# Fitting a minibinder to a Myroides plasmid stabilization protein

A phenylalanine stands out from a helix of this Myroides plasmid stabilization protein, with leucines, a glutamine, an aspartate and a tyrosine nearby. Against this helical site we placed an 87-residue minibinder. Every structure and outcome here was computed, and none was measured.

Target sequence: MSKSPYKIKVDTKVLFDLQDAIYYLNSKQTNLGEEFLNEYSSALSYLENSPYTQLRYKDVHCFPLKRFKYMIHFRIEEQEKTITIYAVLSTHYEPNKHWL

Starting binder: GLSPEELAFIALKSELKVAFRIFAREYIARGFSDEEAAERTVSLLFLELKLEGFSDEEKKKIVKEVAPNRLEVVREVRKEWEKERNQ

The predicted pose of the binder on its target:
């Protein structure tokens, strides 16, 4: 029970989120996209083992990356021991911008 | 018959061809040109394969087989997308 990590499922939308982040970051400096992806992957590994990452925030379904200002949005299905990643969005996103 | 590995590879390629069209459709809907949508879609396929653990050599081979005529496929997807909007 405590030895089994959660199963990670990643929504297809997240591929687009990651791609958007990578394109933006690489426009600033060539290697930043790869470094971002490494931090994202490390964060997923951490979540597999500790999805209630800070018990004082048990209703929080976001995990902020430290170096890159992006949030991993996820939900936990405890009965299935499954974490679903459904978005990876910049913390500086302008809410009044429209995606058509 | 084919081996289990050969069947899995055929299935993967078929799934990625479908995924290519789905990805391209999204970039078209976002307003990208045919050329830019094709480039972004191919980059997204590379990203997906990287996350699945494929080597650089494997990714190049798979994408070449899955999307050899990428610009043509994007243009087909755009025509389909435009028809749906007109209905």
């Amino acid at each position: 029970m405590s030895k089994s990590p959660y199963k990670i499922k990643v929504d297809t939308k997240v591929l687009f989120d990651l791609q958007d982040a990578i394109y933006y970051l690489n426009s600033k400096q060539t290697n930043l996209g790869e470094e971002f992806l490494n931090e994202y992957s490390s964060a997923l590994s951490y979540l597999e083992n500790s999805p209630y990452t800070q018990l004082r925030y048990k209703d929080v379904h976001c995990f902020p990356l430290k170096r890159f200002k992006y949030m991993i949005h996820f939900r936990i299905e405890e009965q299935e021991k499954t974490i679903t990643i459904y978005a990876v969005l910049s913390t500086h996103y302008e809410p009044n911008k429209h995606w058509l | 018959g084919l081996s289990p590995e050969e069947l899995a590879f055929i299935a993967l390629k078929s799934e990625l061809k479908v995924a290519f069209r789905i990805f391209a459709r999204e970039y078209i809907a976002r307003g990208f040109s045919d050329e830019e949508a094709a480039e972004r879609t191919v980059s997204l396929l590379f990203l997906e394969l990287k996350l699945e653990g494929f080597s650089d050599e494997e990714k190049k081979k798979i994408v070449k087989e899955v999307a050899p005529n990428r610009l043509e496929v994007v243009r087909e997807v755009r025509k389909e997308w435009e028809k749906e909007r007109n209905q």

The binder approached with its first two helices. Phe23, Glu26, Tyr27 and Arg30 came from helix 1, and Arg40, Ser43, Leu44, Leu47, Glu48 and Lys50 from helix 2. A script chose the mutations, and each variant was built on and compared with the best design so far, the template. Residues belong to the binder unless marked as the target's.

## 1. Glu26Thr + Arg40Asp + Leu51Met

Given Glu26Thr + Arg40Asp + Leu51Met, the model expected greatly diminished binding. No reliable complex emerged. Glu26 had rested on target Phe16, and Arg40 on target Tyr23, with a main-chain hydrogen bond to target Gln19. Leu51 was peripheral. An aspartate at 40 would be much shorter and might repel target Asp20.

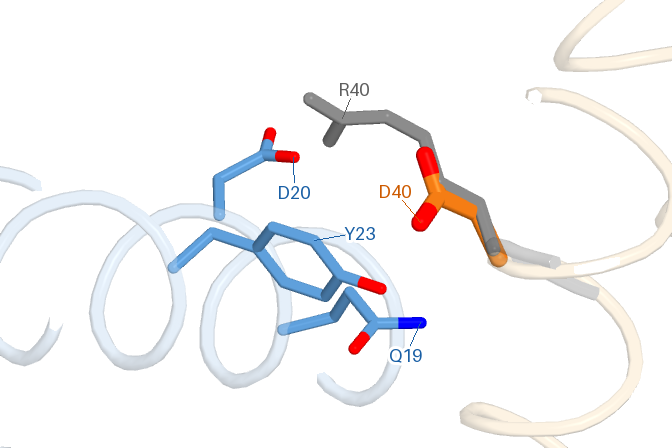
Arg40Asp laid onto the template's pose, with the old side chain gray, the new one orange and target Gln19, Asp20 and Tyr23 blue. The close-ups each come from a single predicted structure, whose polar contacts are dashed; some don't hold up in repeat predictions, and the text doesn't count them.

## 2. Leu44Phe + Leu47Ile + Leu51Val

Predicted affinity for Leu44Phe + Leu47Ile + Leu51Val went down sharply, and the binder's placement became uncertain. Leu44 had lain against target Leu15, Phe16 and Gln19, and Leu47 against target Leu18, Gln19, Ile22 and Leu37. All three replacements were hydrophobic, which suggested that shape mattered too.

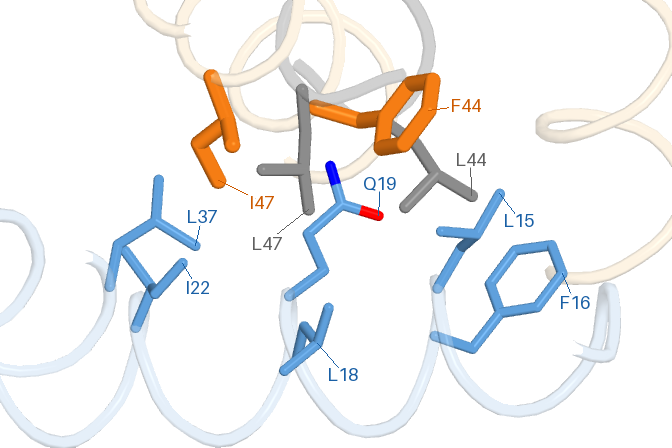
Leu47Ile and Leu44Phe beside target Leu15, Phe16, Leu18, Gln19, Ile22 and Leu37.

## 3. Tyr27Val + Glu39Phe

Tyr27Val + Glu39Phe, assessed against the target, gave a large predicted loss in affinity and no dependable pose. Tyr27 had touched target Phe16 and hydrogen-bonded to target Gln19, whereas Glu39 only grazed target Tyr23. Valine probably lacked the reach at 27, though the new ring at 39 could also have interfered.

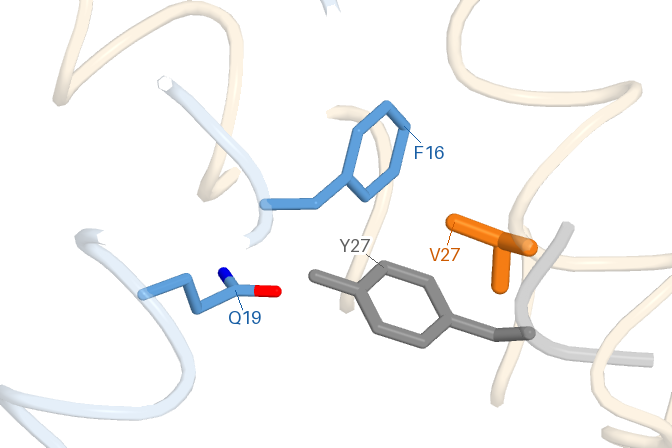
Tyr27Val with target Phe16 and Gln19.

## 4. Gly1Met + Ser43Glu

The computed verdict on Gly1Met + Ser43Glu was improved binding, and this variant became the template. Glu43 kept the serine's hydrogen bond to target Tyr23, and a carboxylate is a good acceptor for a phenolic hydroxyl. Phe23 also extended its packing from target Phe16 to Thr12 and Leu15. Residue 1 had no lasting contact either way, making Glu43 the likelier, though unproven, contributor.

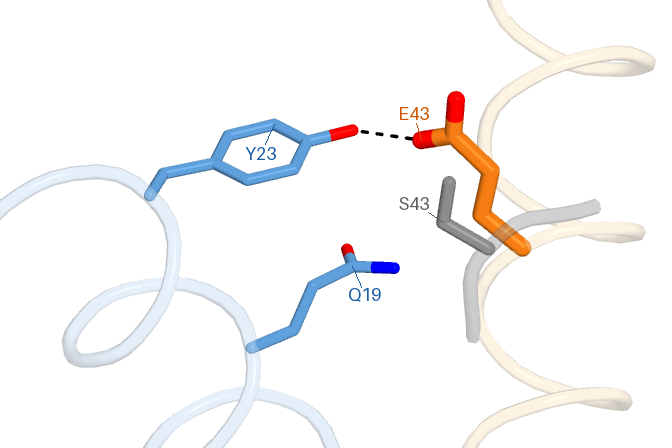
Ser43Glu with target Gln19 and Tyr23.

## 5. Ile22Gln + Leu47Tyr

With Ile22Gln + Leu47Tyr, the model expected much weaker binding and could not place the binder confidently. The binder's Ile22 had made no persistent contact, while Leu47 sat among target Leu18, Gln19, Ile22 and Leu37. A long, hydroxyl-tipped ring may have fitted poorly in that largely aliphatic patch.

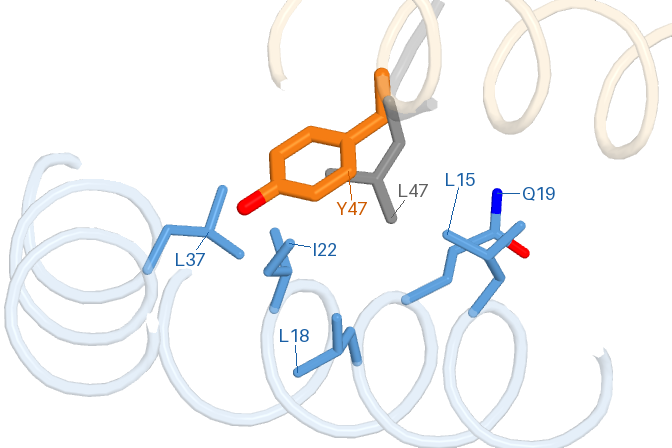
Leu47Tyr laid onto the template's pose, with target Leu18, Gln19, Ile22 and Leu37.

## 6. Tyr27Trp + Glu43Leu

Predicted affinity fell steeply for Tyr27Trp + Glu43Leu. Trp27 still met target Phe16, Leu43 lay against target Tyr23, and Leu47 picked up target Leu15. However, the hydrogen bonds from 27 to target Gln19 and from 43 to target Tyr23 both disappeared. Hydrophobic contact apparently did not compensate, and the indole's bulk may have added a cost.

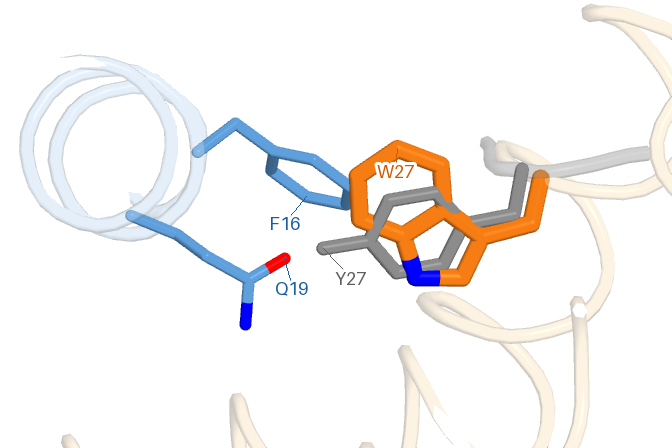
Tyr27Trp with target Phe16 and Gln19.

## 7. Glu26Ala + Leu44Lys + Glu48Asp

Glu26Ala + Leu44Lys + Glu48Asp brought a large loss in modelled affinity, with no credible docking. Lysine put a charge where Leu44 had covered target Leu15 and Phe16, which was plausibly costly. The other mutations shortened side chains that had leaned on those same residues, Glu26 on target Phe16 and Glu48 on target Leu15.

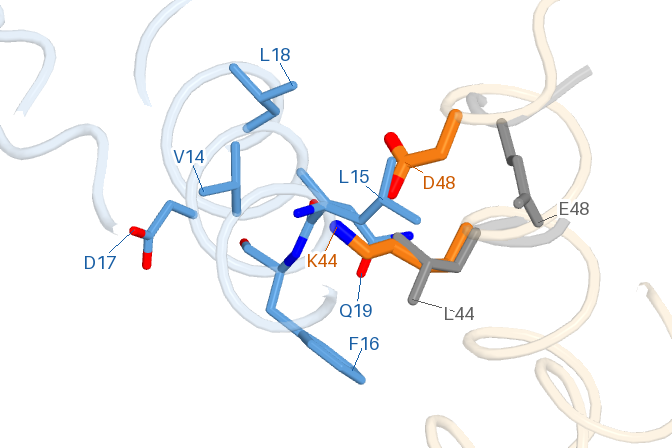
Leu44Lys and Glu48Asp laid onto the template's pose, with target Leu15, Phe16 and Gln19.

## 8. Arg40Asn + Leu47Val

For Arg40Asn + Leu47Val, the prediction was far worse binding, without a trustworthy pose. In this template Arg40 lay against target Tyr23, and Leu47 still spanned target Leu18, Gln19, Ile22 and Leu37. Both replacements were shorter and may have left gaps along helix 2.

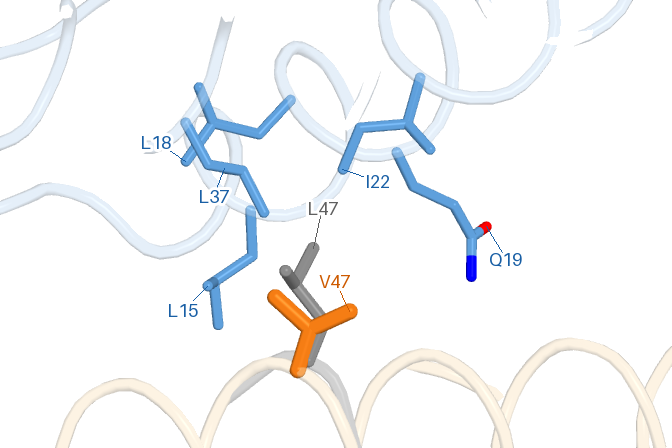
Leu47Val laid onto the template's pose, with target Leu18, Gln19, Ile22 and Leu37.

## 9. Tyr27Glu + Glu48Lys

Given Tyr27Glu + Glu48Lys, the model expected diminished binding. The contacts explained little. Glu27 kept both the packing on target Phe16 and the hydrogen bond to target Gln19, and Lys48 stayed on target Leu15. Arg40 gained a hydrogen bond to target Gln19, while Leu47 traded that residue for target Leu15. Perhaps a carboxylate made a poorer neighbour for target Phe16 than a ring had.

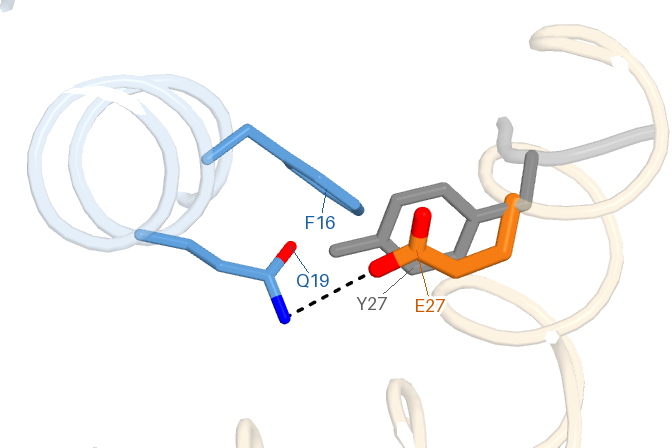
Tyr27Glu with target Phe16 and Gln19.

## 10. Phe23Leu + Leu51Ile

Predicted affinity for Phe23Leu + Leu51Ile dropped a long way, and the pose became unreliable. Phe23 had covered target Thr12, Leu15 and Phe16, a surface that leucine might not span. Leu51 had only brushed target Leu15, Leu18, Leu37 and Ser41, but its mutation could not be ruled out as a cause.

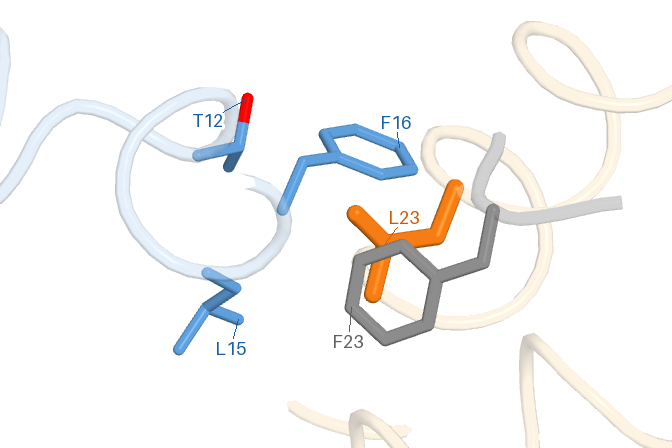
Phe23Leu with target Thr12, Leu15 and Phe16.

## 11. Ala19Asp + Tyr27Phe

Ala19Asp + Tyr27Phe showed a gain in predicted affinity and became the template. Phe27 kept the ring against target Phe16 but gave up the hydrogen bond to target Gln19, which Arg40 now engaged instead. The tyrosine hydroxyl therefore seemed dispensable. Neither residue at binder position 19 made lasting contact, although an indirect effect remained possible.

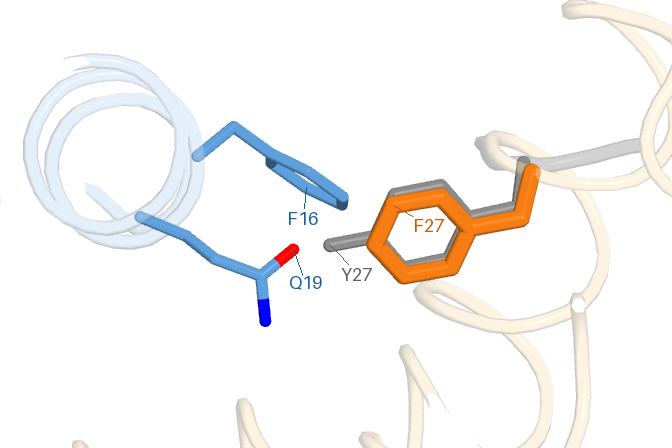
Tyr27Phe with target Phe16 and Gln19.

## 12. Glu26Pro + Glu43Lys

The computed verdict on Glu26Pro + Glu43Lys was much worse binding, with no convincing complex. Proline could have distorted helix 1 just where Glu26 met target Phe16. Lysine reversed the charge at 43 and could not accept a hydrogen bond from target Tyr23 as glutamate could.

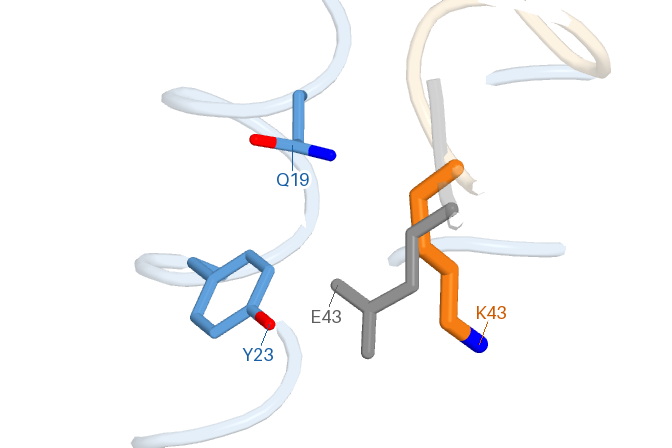
Glu43Lys laid onto the template's pose, with target Gln19 and Tyr23.

## 13. Glu48Lys + Trp81Tyr + Asn86Gly

With Glu48Lys + Trp81Tyr + Asn86Gly, the model expected improved binding, and all three mutations entered the template. Lys48 lay on target Leu15 as glutamate had, presumably through its methylenes. Positions 81, in helix 4, and 86, in the tail, had no stable contact before or after, so the contacts did not explain the gain. Lys48 had also appeared in variant 9, which pointed toward Glu27 as the liability there.

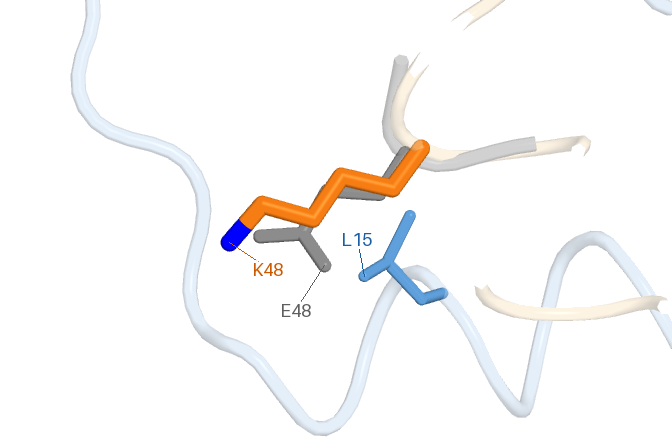
Glu48Lys with target Leu15.

## 14. Glu26Asp + Arg40Gln

Predicted affinity went down markedly for Glu26Asp + Arg40Gln. By now Arg40 made main-chain and side-chain hydrogen bonds to target Gln19, formed a salt bridge with target Asp20 and packed against target Tyr23. Gln40 retained only hydrogen bonding to target Gln19, and Arg30 also lost its salt bridge to target Asp20. Since Asp26 still touched target Phe16, the missing arginine was the likelier cause.

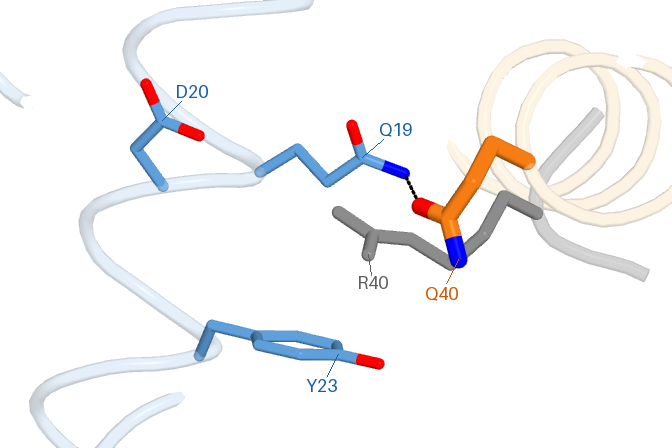
Arg40Gln with target Gln19, Asp20 and Tyr23.

## 15. Phe23Val + Arg30Lys + Glu43Gln

Phe23Val + Arg30Lys + Glu43Gln gave a predicted loss in affinity, and the binder shifted. Val23 kept target Thr12 and Phe16 but lost target Leu15. Lys30 merely grazed target Phe16 instead of pairing with target Asp20, Gln43 let go of target Tyr23, and Arg40 lost its bonds to target Gln19 and Asp20.

New contacts appeared: Glu15 paired with target Lys9, Leu47 touched target Leu15, and Lys48 hydrogen-bonded to the backbone of target Val10. They apparently could not replace the old polar network.

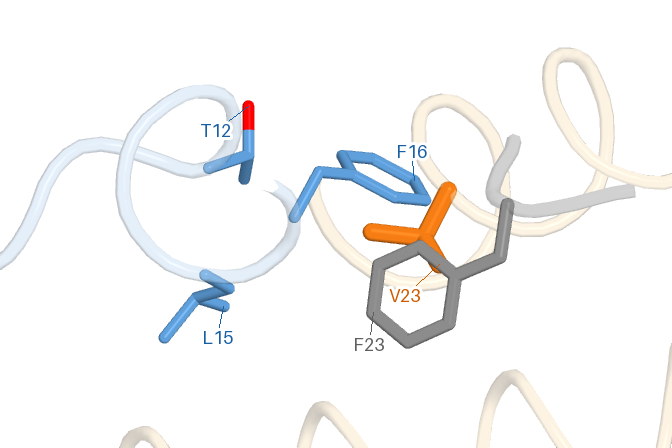
Phe23Val with target Thr12, Leu15 and Phe16.

## 16. Glu26Leu + Arg40His

For Glu26Leu + Arg40His, the prediction was far weaker binding, and no pose could be trusted. Histidine, shorter and mostly neutral, was unlikely to reproduce the arginine's hold on target Gln19, Asp20 and Tyr23. Leucine seemed a reasonable partner for target Phe16, but its effect could not be separated.

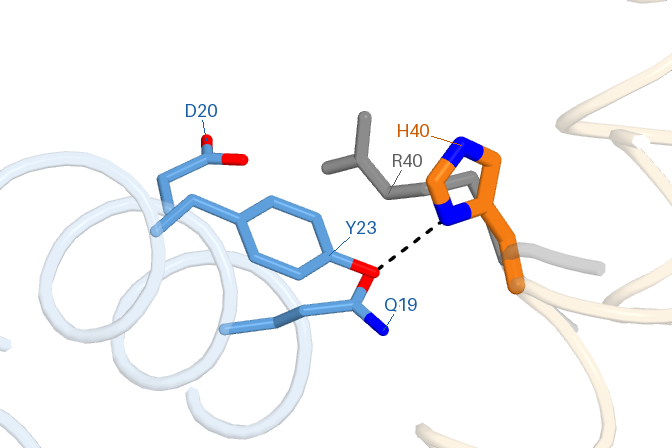
Arg40His with target Gln19, Asp20 and Tyr23.

## 17. Glu26Leu + Arg40Phe

Given Glu26Leu + Arg40Phe, the model expected greatly diminished binding, again without a reliable complex. Phenylalanine could in principle have stacked on target Tyr23, but its ring offered neither a donor for target Gln19 nor a charge for target Asp20. Leu26, shared with variant 16, may also have contributed.

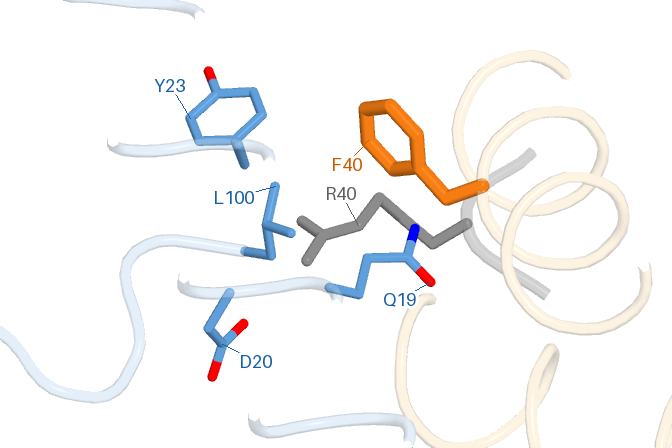
Arg40Phe with target Gln19, Asp20, Tyr23 and Leu100.

## The best design

Variant 13 was best overall, with a confidently modelled interface and predicted binding far better than the starting design's. It carried Gly1Met + Ala19Asp + Tyr27Phe + Ser43Glu + Glu48Lys + Trp81Tyr + Asn86Gly.

Final binder: MLSPEELAFIALKSELKVDFRIFAREFIARGFSDEEAAERTVELLFLKLKLEGFSDEEKKKIVKEVAPNRLEVVREVRKEYEKERGQ

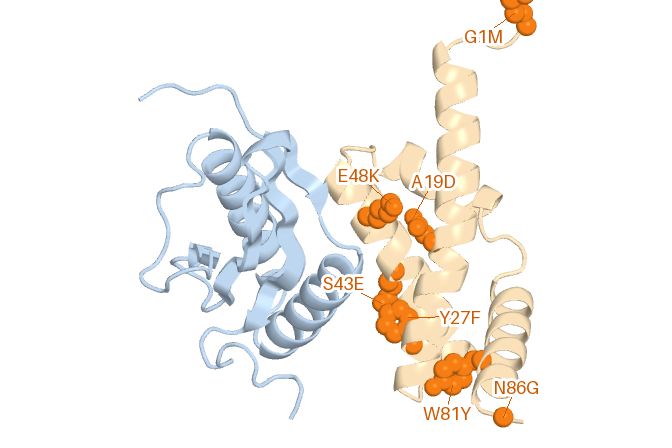
The final complex, with the target pale blue, the binder pale orange and side chains that differ from the start as orange spheres.

## What this target wants

No mutation was tested alone, so these preferences are inferences. Around target Leu15 and Phe16, the predictions favored close hydrophobic packing, with phenylalanines at 23 and 27 and leucine at 44. They also favored leucine at 47, facing target Ile22 and Leu37. The long side chains of Glu26, Lys48 and Lys50 bordered this patch, lying on target Phe16, Leu15 and Leu37 respectively.

On the polar side, the predictions favored arginines at 30 and 40 for target Asp20, with Arg40 also engaging target Gln19 and Tyr23. Glutamate at 43 supplied a hydrogen-bond partner for target Tyr23.

The predictions argued against shrinking Phe23, putting valine, tryptophan or glutamate at 27, and reshaping or charging the central leucines. Every variant that replaced Glu26, Arg40 or Glu43 also fared worse in the model. Above all, the predictions favored preserving both the fitted hydrophobic patch and the polar network beside it.